Q: What surface of the target does this nanobody cover?

A: A mostly helical patch on a 4-vinyl reductase 4VR domain-containing protein, with oily side chains lying among charged ones. All the structures and binding changes here are computed, and none is confirmed by measurement.

Q: Here are the sequences, numbered straight along each chain, with no antibody scheme.

Target: MIEKVGYFLGKLVKVEDGLSGLKKGFEKFFNELKEFQDFEFSAKITEDKLITKSKCPIHKYFGFYCDKFCLSFVEGFARAYGVTKVRRVERQPKSDYCVFEFEI

Starting binder: QVQLQESGGGLVQAGGSLRLSCAASGSSSGGRLDGWYRQAPGKQRELVAVIHEGETDYADSVKGRFTISRDNAKNTVYLQMDSLRPEDTAVYYCNAITNVGGLRFYWGQGTQVTVSS

Predicted structure:
Amino acid sequence: MIEKVGYFLGKLVKVEDGLSGLKKGFEKFFNELKEFQDFEFSAKITEDKLITKSKCPIHKYFGFYCDKFCLSFVEGFARAYGVTKVRRVERQPKSDYCVFEFEI
Amino acid sequence: QVQLQESGGGLVQAGGSLRLSCAASGSSSGGRLDGWYRQAPGKQRELVAVIHEGETDYADSVKGRFTISRDNAKNTVYLQMDSLRPEDTAVYYCNAITNVGGLRFYWGQGTQVTVSS
């Protein structure tokens, strides 16, 4: 269910496929959600990988789902752009940020 | 401002059927993600079904019994609920997410479904 919600939201905001499209999609989605005060997000493409870095209030509200919910959501979102390799490299609260890597 | 209005809730015997409707007013559709959620007393609101561009998904607890659909001409989303069980008793909410000039999130007021044994 959560992976499919991510997929449909990814499609809802998509303008192009691939890592460049996915970066723009994440930026559009999270820029629309910057109403939440504790949210930080950045993304860049380096060496054919998209790397996202976020400080997210979701663990405050959905802490027991944080690991499963966030990963499943971003997997679905990325799949809408043809991006199927997703790794969580860092995660809150052990790190200050959640870091994901995406590649085709 | 867009408003969502649910209808079709009520009391039904176990094994029976109901069809919920969610009519949207104040906008024409574009890219759109629609869903039905439910909340039983003392429980968290849970996602029941979603539809986007004809593609659907369902919670495991309702798969094979519930069907989400959309009529674009009427700007209405339906939830056909068959083989109802007492555990389906909840307030059902429709939700819409649009991307027309930005992301917008809309919720209906909810409609009560009560399934008697």
């Amino acid at each position: 269910m959560i992976e499919k919600v991510g997929y449909f939201l990814g499609k809802l905001v998509k303008v192009e496929d691939g890592l460049s499209g996915l970066k723009k999609g994440f930026e559009k989605f999270f820029n629309e959600l910057k109403e939440f005060q504790d949210f930080e997000f950045s993304a860049k493409i380096t060496e054919d990988k998209l790397i996202t870095k976020s400080k997210c209030p979701i663990h405050k509200y959905f802490g027991f789902y944080c690991d499963k919910f966030c990963l499943s959501f971003v997997e679905g979102f990325a799949r809408a752009y043809g991006v199927t390799k997703v790794r969580r490299v860092e995660r809150q609260p052990k790190s200050d940020y959640c870091v994901f890597e995406f590649e085709i | 401002q867009v408003q969502l209005q649910e209808s079709g809730g009520g009391l039904v015997q176990a094994g029976g059927s109901l069809r919920l409707s969610c009519a949207a007013s104040g906008s024409s559709s574009g890219g759109r993600l629609d869903g039905w959620y439910r909340q039983a007393p003392g429980k968290q609101r849970e996602l029941v079904a979603v539809i986007h561009e004809g593609e659907t998904d369902y919670a495991d607890s309702v798969k094979g019994r519930f069907t989400i659909s959309r009529d674009n001409a009427k700007n209405t989303v339906y939830l056909q609920m068959d083989s109802l069980r007492p555990e389906d008793t909840a307030v059902y909410y429709c939700n819409a997410i649009t991307n027309v000039g930005g992301l917008r999130f809309y919720w209906g007021q909810g409609t009560q479904v009560t399934v008697s044994s």

Where do they meet?

A: The binder's CDR1 and CDR2 loops gather around the target's Phe8, while CDR3 reaches from the target's Leu9 to its Leu33. Every edit is to the binder, and each variant is compared with the parent sequence, the best design so far.

Q: Take Tyr58 to Phe with Leu103 to Arg. Tyr58 grazes the target's Met1, and Leu103, in CDR3, rests against its Val13, Phe29 and Glu32. Which way, if any, would binding move?

A: Sharply downward, by prediction, with no reliable bound arrangement. A charged arginine probably suits the oily Val13 and Phe29 poorly, though the two edits cannot be separated.

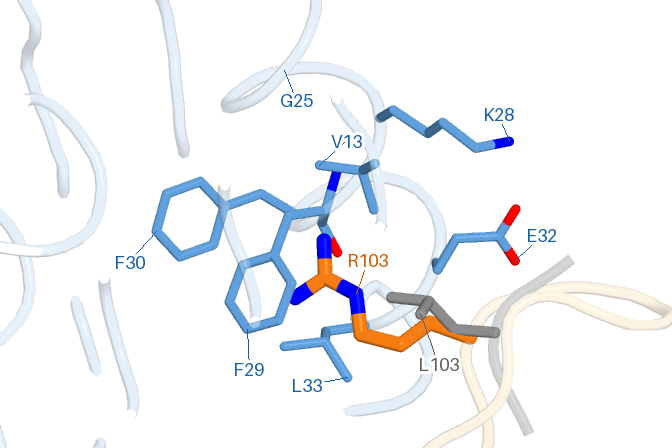
Leu103 to Arg, overlaid on the parent's pose near the target's Val13, Phe29 and Glu32, with the old side chain gray, the new one orange and target residues blue. Only one of the repeated predictions is pictured each time, with dashes for its possible hydrogen bonds; only those that persist from model to model count as bonds in the text.

Q: His52, in CDR2, lies against the target's Phe8, Lys11 and Leu12. Does His52 to Tyr hurt binding?

A: No, it is predicted to help, and this becomes the parent sequence. Tyrosine touches the same residues, and its larger ring plausibly covers them better. The gain comes even though the binder's Glu53 loses its salt bridge to the target's Lys11 and the binder's Phe105 leaves the target's Leu33.

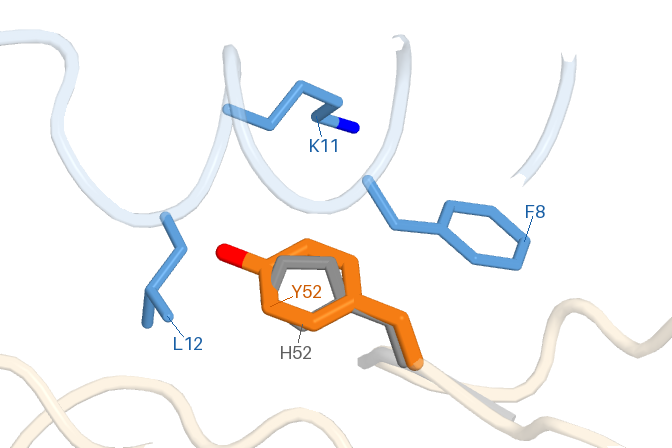
His52 to Tyr beside the target's Phe8, Lys11 and Leu12.

Q: Gly31, in CDR1, only brushes the target's Leu12. Does Gly31 to Asp cost us anything?

A: No, predicted binding holds about level, so the parent sequence stays. Aspartate is just as peripheral. The binder's Glu53 regains its salt bridge to Lys11, with no evident benefit.

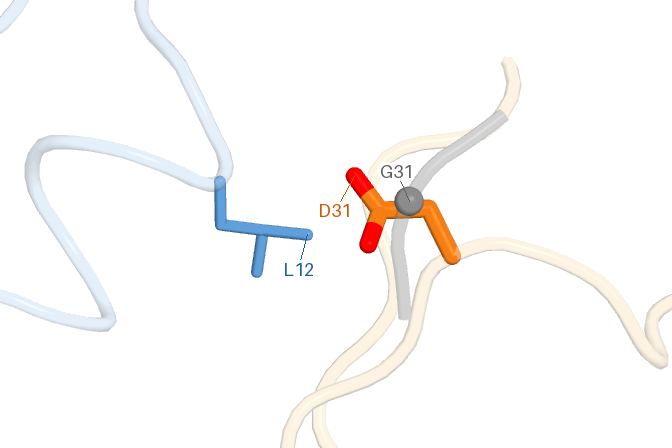
Gly31 to Asp near the target's Leu12.

Q: I only have budget for variants that improve binding. Does Thr98 to Gly with Leu103 to Lys qualify? Thr98 grazes the target's Leu12, and Leu103 sits on its Val13, Phe29 and Glu32.

A: It doesn't; predicted binding falls a long way. Lysine finds no lasting partner, and the binder's Ile97 and Asn99 both let go of Leu12, although its Phe105 returns to the target's Leu33. Losing the leucine anchor may loosen CDR3, and a flexible glycine could add to that.

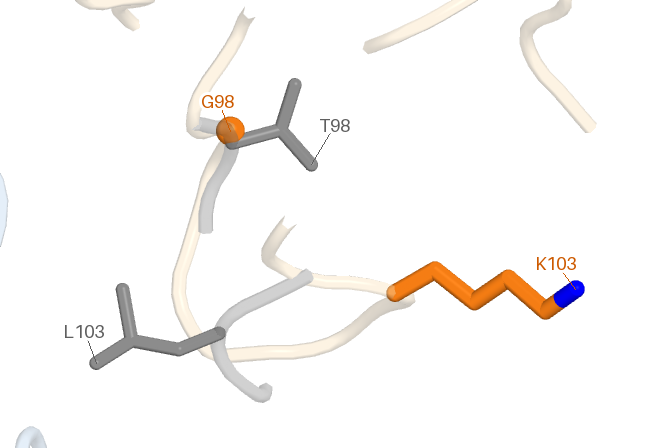
Leu103 to Lys and Thr98 to Gly, with the old binder overlaid on the new pose and no target residue near enough to draw.

Q: Consider Tyr52 to Phe, Asp57 to Leu and Asn99 to Gln. Tyr52 covers the target's Phe8, Lys11 and Leu12. Asp57 touches its Met1 and Lys4, hydrogen bonding to the Met1 backbone. Asn99 lies on its Leu12, hydrogen bonding to that backbone and to Lys28. Where does binding go?

A: Far downward in the prediction, and the binder shifts position. Phe52 keeps the ring's contacts and Gln99 still reaches Lys28, but both hydrogen bonds to the target's backbone disappear, and the binder's Leu103 slips off Val13. Those bonds may help align the binder: leucine's side chain cannot make one, and glutamine may be too long.

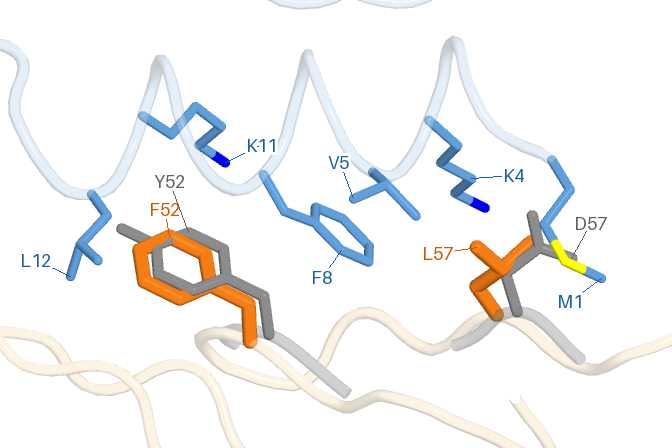
Tyr52 to Phe and Asp57 to Leu among the target's Met1, Lys4, Phe8, Lys11 and Leu12.

Q: Does Asp57 to Phe alone hurt, given that the aspartate touches the target's Met1 and Lys4 and bonds to the Met1 backbone?

A: Yes, it is predicted to weaken binding. The ring keeps both neighbors and adds the target's Val5, but the hydrogen bond goes. The binder's Leu47 trades Met1 for the target's Phe64, its Thr56 backbone bonds to Lys4, and its Phe105 meets the target's Leu33. These additions apparently cannot replace a small acid beside the positively charged start of the target's chain.

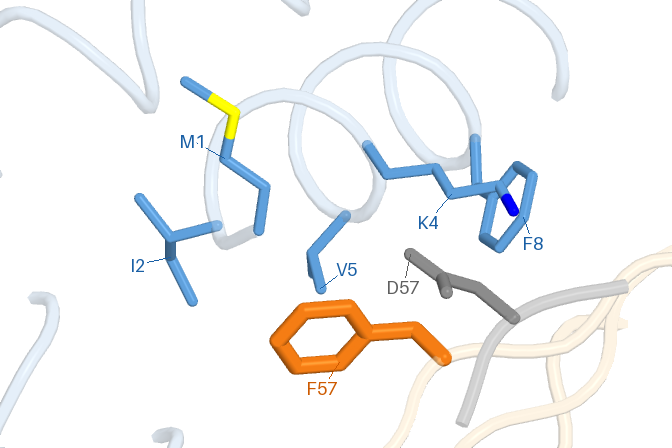
Asp57 to Phe near the target's Met1, Lys4 and Val5.

Q: The binder's Leu33, in CDR1, nestles against the target's Phe8 and Leu9, while Asp57 holds its Met1 and Lys4. Is there a cost to Leu33 to Arg with Asp57 to Lys?

A: Yes, a heavy predicted loss, with no dependable pose. One edit puts charge against oily side chains and the other puts a lysine near the target's Lys4. Either could be responsible.

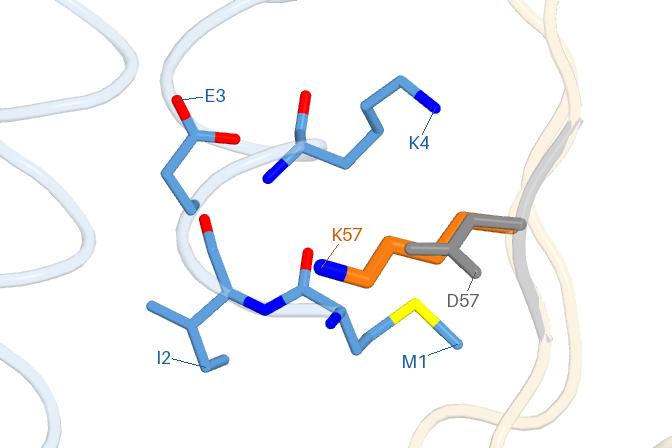
Asp57 to Lys, overlaid on the parent's pose near the target's Met1 and Lys4.

Q: Would Arg32 to Ser, Tyr52 to Val and Asn99 to Gln together earn a place in my budget? Arg32 skims the target's Leu12, Tyr52 covers its Phe8, Lys11 and Leu12, and Asn99 bonds to its Leu12 backbone and Lys28.

A: They wouldn't; computed binding drops steeply, and the placement is too uncertain to read contacts from. Valine may be too short to stand in for the ring, but the other edits could contribute.

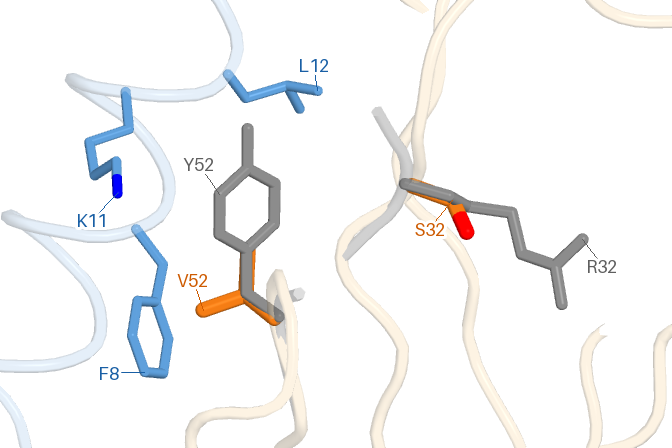
Tyr52 to Val and Arg32 to Ser, overlaid on the parent's pose by the target's Phe8, Lys11 and Leu12.

Q: What direction do Gly31 to Asn, Leu33 to Ile and Gly101 to Arg take us? Gly31 brushes the target's Leu12, the binder's Leu33 touches the target's Phe8 and Leu9, and Gly101 has no stable partner.

A: Upward, by prediction, and all three enter the parent sequence. Ile33 keeps Phe8 and Leu9 and also reaches Leu12, while the binder's Glu53 recovers its salt bridge to Lys11. Asn31 stays marginal and Arg101 makes no consistent contact. A better fit from isoleucine's branched shape is plausible, but no variant isolates it.

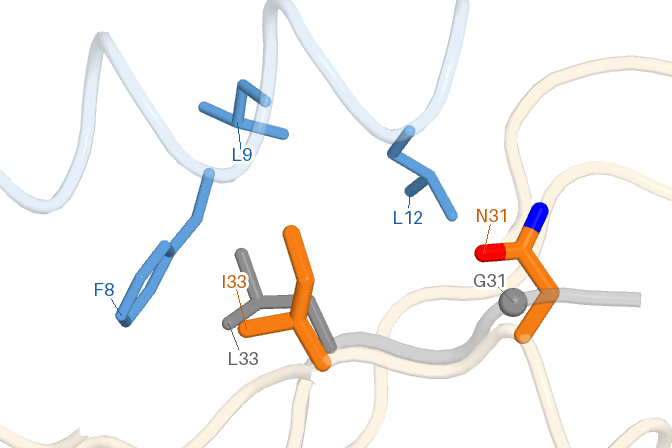
Leu33 to Ile and Gly31 to Asn by the target's Phe8, Leu9 and Leu12.

Q: In CDR3, Gly102 grazes the target's Glu32, and Phe105 now has no steady contact. Do Gly102 to Ala and Phe105 to Met do any harm?

A: No, they are predicted to help, and both are carried forward. Met105 settles on the target's Leu33, and the binder's Leu103 shifts its packing from Glu32 to that same leucine. Ala102 remains at the fringe. Flexible methionine may fit where the ring did not, or alanine may steady the loop.

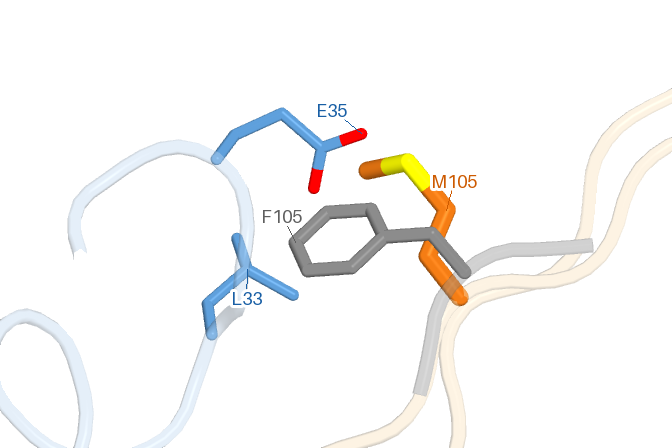
Phe105 to Met near the target's Leu33 and Glu35.

Q: Ile97 presses on the target's Leu9 and Leu12, and Arg101 now just reaches its Lys28. Do we pay anything for Ile97 to Leu with Arg101 to Tyr?

A: Yes, a great deal of predicted binding. Leu97 keeps the same partners, and Tyr101 finds no steady one. The binder's Leu103 leaves the target's Leu33 and swaps a backbone hydrogen bond to Glu32 for simple packing. CDR3 may be sitting differently, but the contacts hardly explain so large a loss.

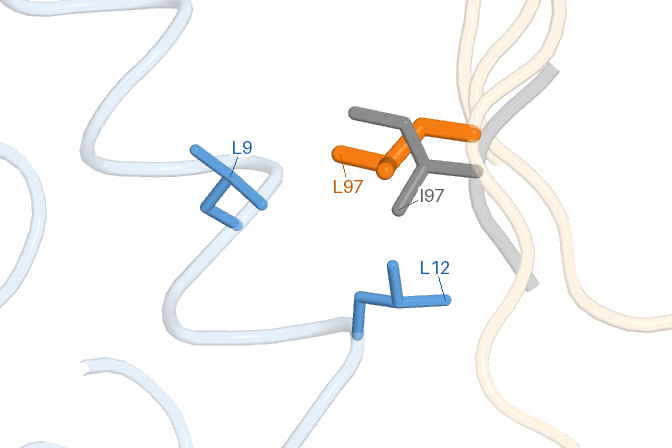
Ile97 to Leu against the target's Leu9 and Leu12.

Q: Glu55, in CDR2, leans on the target's Phe8. Is Glu55 to Ile worth my budget?

A: No, predicted binding is flat, and the parent sequence stands. Isoleucine leans on Phe8 too, suggesting that this contact needs some carbon surface and depends little on charge.

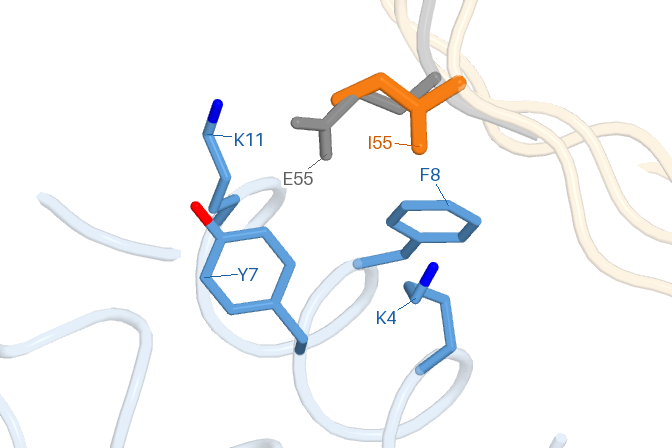
Glu55 to Ile near the target's Lys4, Phe8 and Lys11.

Q: How would binding move with Tyr52 to Glu and Thr56 to Gly? Tyr52 spans the target's Phe8, Lys11 and Leu12, and Thr56 lightly touches its Lys4 and Phe8.

A: Downward, the prediction says. Glu52 keeps Phe8 and forms a salt bridge with Lys11 but gives up Leu12, and Gly56 loses touch. The binder's Glu55 also pairs with Lys4. The new charge pairs seem not to repay the lost ring, though the glycine may matter too.

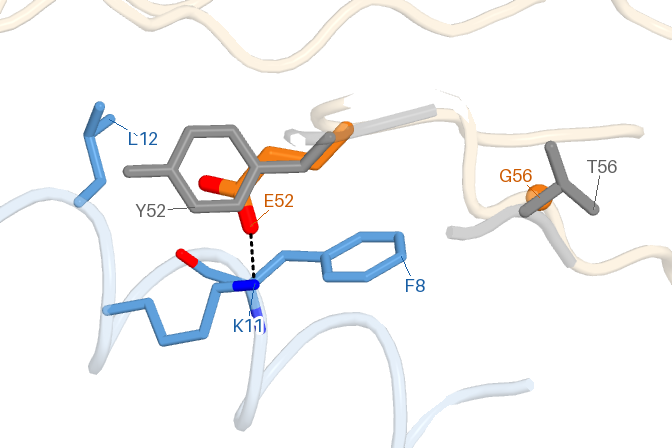
Tyr52 to Glu and Thr56 to Gly by the target's Phe8, Lys11 and Leu12.

Q: Does Tyr52 to Thr alone, replacing that ring on the target's Phe8, Lys11 and Leu12, hurt?

A: Yes, severely in the prediction, and no trustworthy pose emerges. With this edit isolated, the likely reason is that threonine keeps a hydroxyl but lacks the reach and breadth to cover those residues.

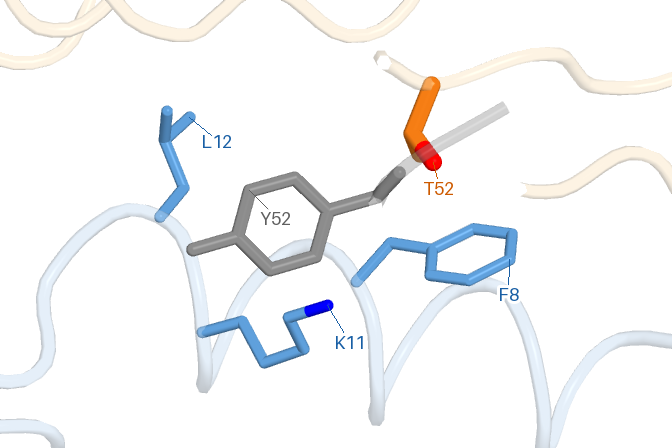
Tyr52 to Thr beside the target's Phe8, Lys11 and Leu12.

Q: Is there a price for Tyr52 to Asn with Leu103 to Asp? Tyr52 has those same partners. Leu103 now touches the target's Leu12, Val13, Phe29 and Leu33, and its backbone bonds to the target's Glu32.

A: Yes, a large predicted loss. Asn52 retains only Phe8, and Asp103 leaves the oily cluster to lie against Glu32, where like charges probably repel. The binder's Asn31 gains a hold on Leu12, but its Ile97 loses that contact and its Asn99 loses both hydrogen bonds. Both edits may contribute.

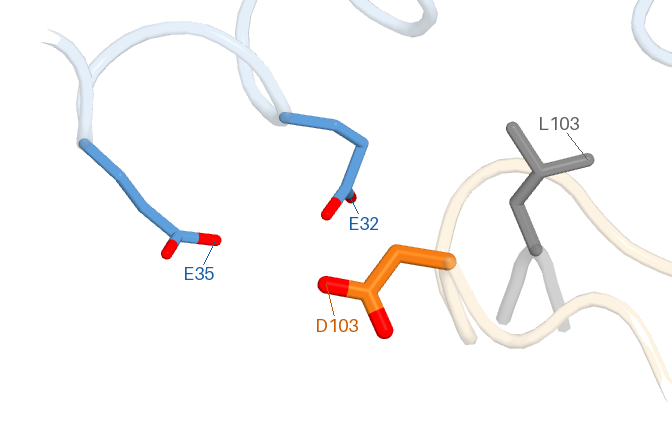
Leu103 to Asp near the target's Glu32 and Glu35, with the old binder overlaid on the new pose.

Q: Does Leu103 to Ala alone, at the target's Leu12, Val13, Phe29 and Leu33, qualify for the budget?

A: It doesn't; predicted binding goes down. Alanine merely grazes the target's Glu32. Since it brings no charge, the loss suggests that leucine's nonpolar bulk matters in itself.

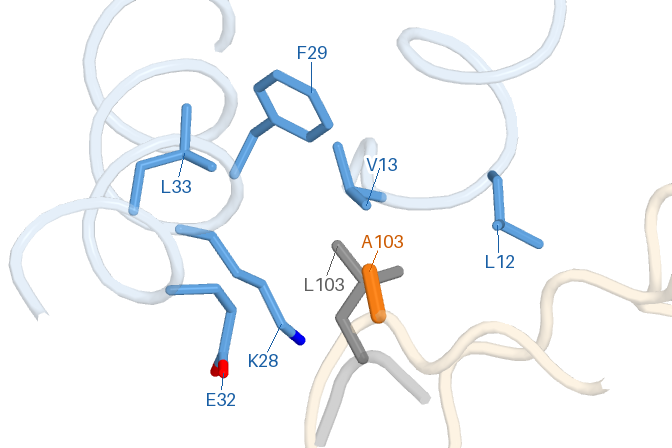
Leu103 to Ala amid the target's Leu12, Val13, Phe29, Glu32 and Leu33.

Q: Val50 touches the target's Phe8, Tyr58 skims its Met1, and Leu103 fills that same cluster. Which way do Val50 to Ala, Tyr58 to Arg and Leu103 to Lys send binding?

A: Steeply downward, by prediction, without a credible pose. The result fits the earlier losses with charge at binder position 103, though less cover on Phe8 or the new arginine could share the blame.

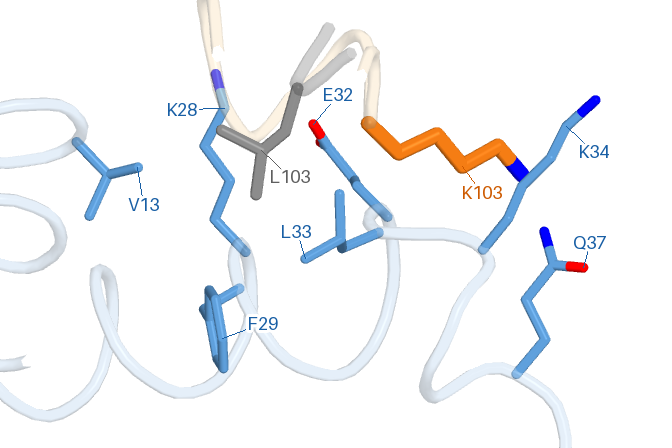
Leu103 to Lys, overlaid on the parent's pose near the target's Val13, Phe29, Glu32 and Leu33.

Q: Which design comes out best overall?

A: The one carrying Gly31 to Asn, Leu33 to Ile, His52 to Tyr, Gly101 to Arg, Gly102 to Ala and Phe105 to Met. It is predicted to bind far better than the start, with a confidently modelled interface.

Final binder: QVQLQESGGGLVQAGGSLRLSCAASGSSSGNRIDGWYRQAPGKQRELVAVIYEGETDYADSVKGRFTISRDNAKNTVYLQMDSLRPEDTAVYYCNAITNVRALRMYWGQGTQVTVSS

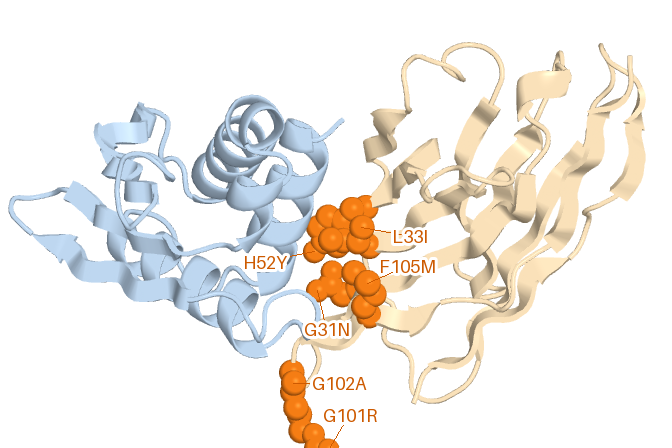
The whole final complex, with the target pale blue, the binder pale orange and the side chains that differ from the start as orange spheres.

Q: So what does this target want from a binder?

A: The predictions favor nonpolar cover over two adjoining patches. On the target's Phe8, Leu9 and Leu12, that means a broad ring at binder position 52, tyrosine being the best tried, supported by Ile33, Val50 and Ile97. On the target's Val13, Phe29 and Leu33, it means the binder's Leu103, with Met105 alongside.

They also favor keeping the binder's Asp57 and Asn99, short polar side chains that hydrogen bond to the target's backbone, although Asn99 is never edited alone. Binder positions 31 and 55 look more tolerant. The choices to avoid are a small or charged residue at 52 or 103, an oily replacement at 57 and, less certainly, positive charge at 33 or 57. Added salt bridges to the target's lysines show no sign of making up for lost packing.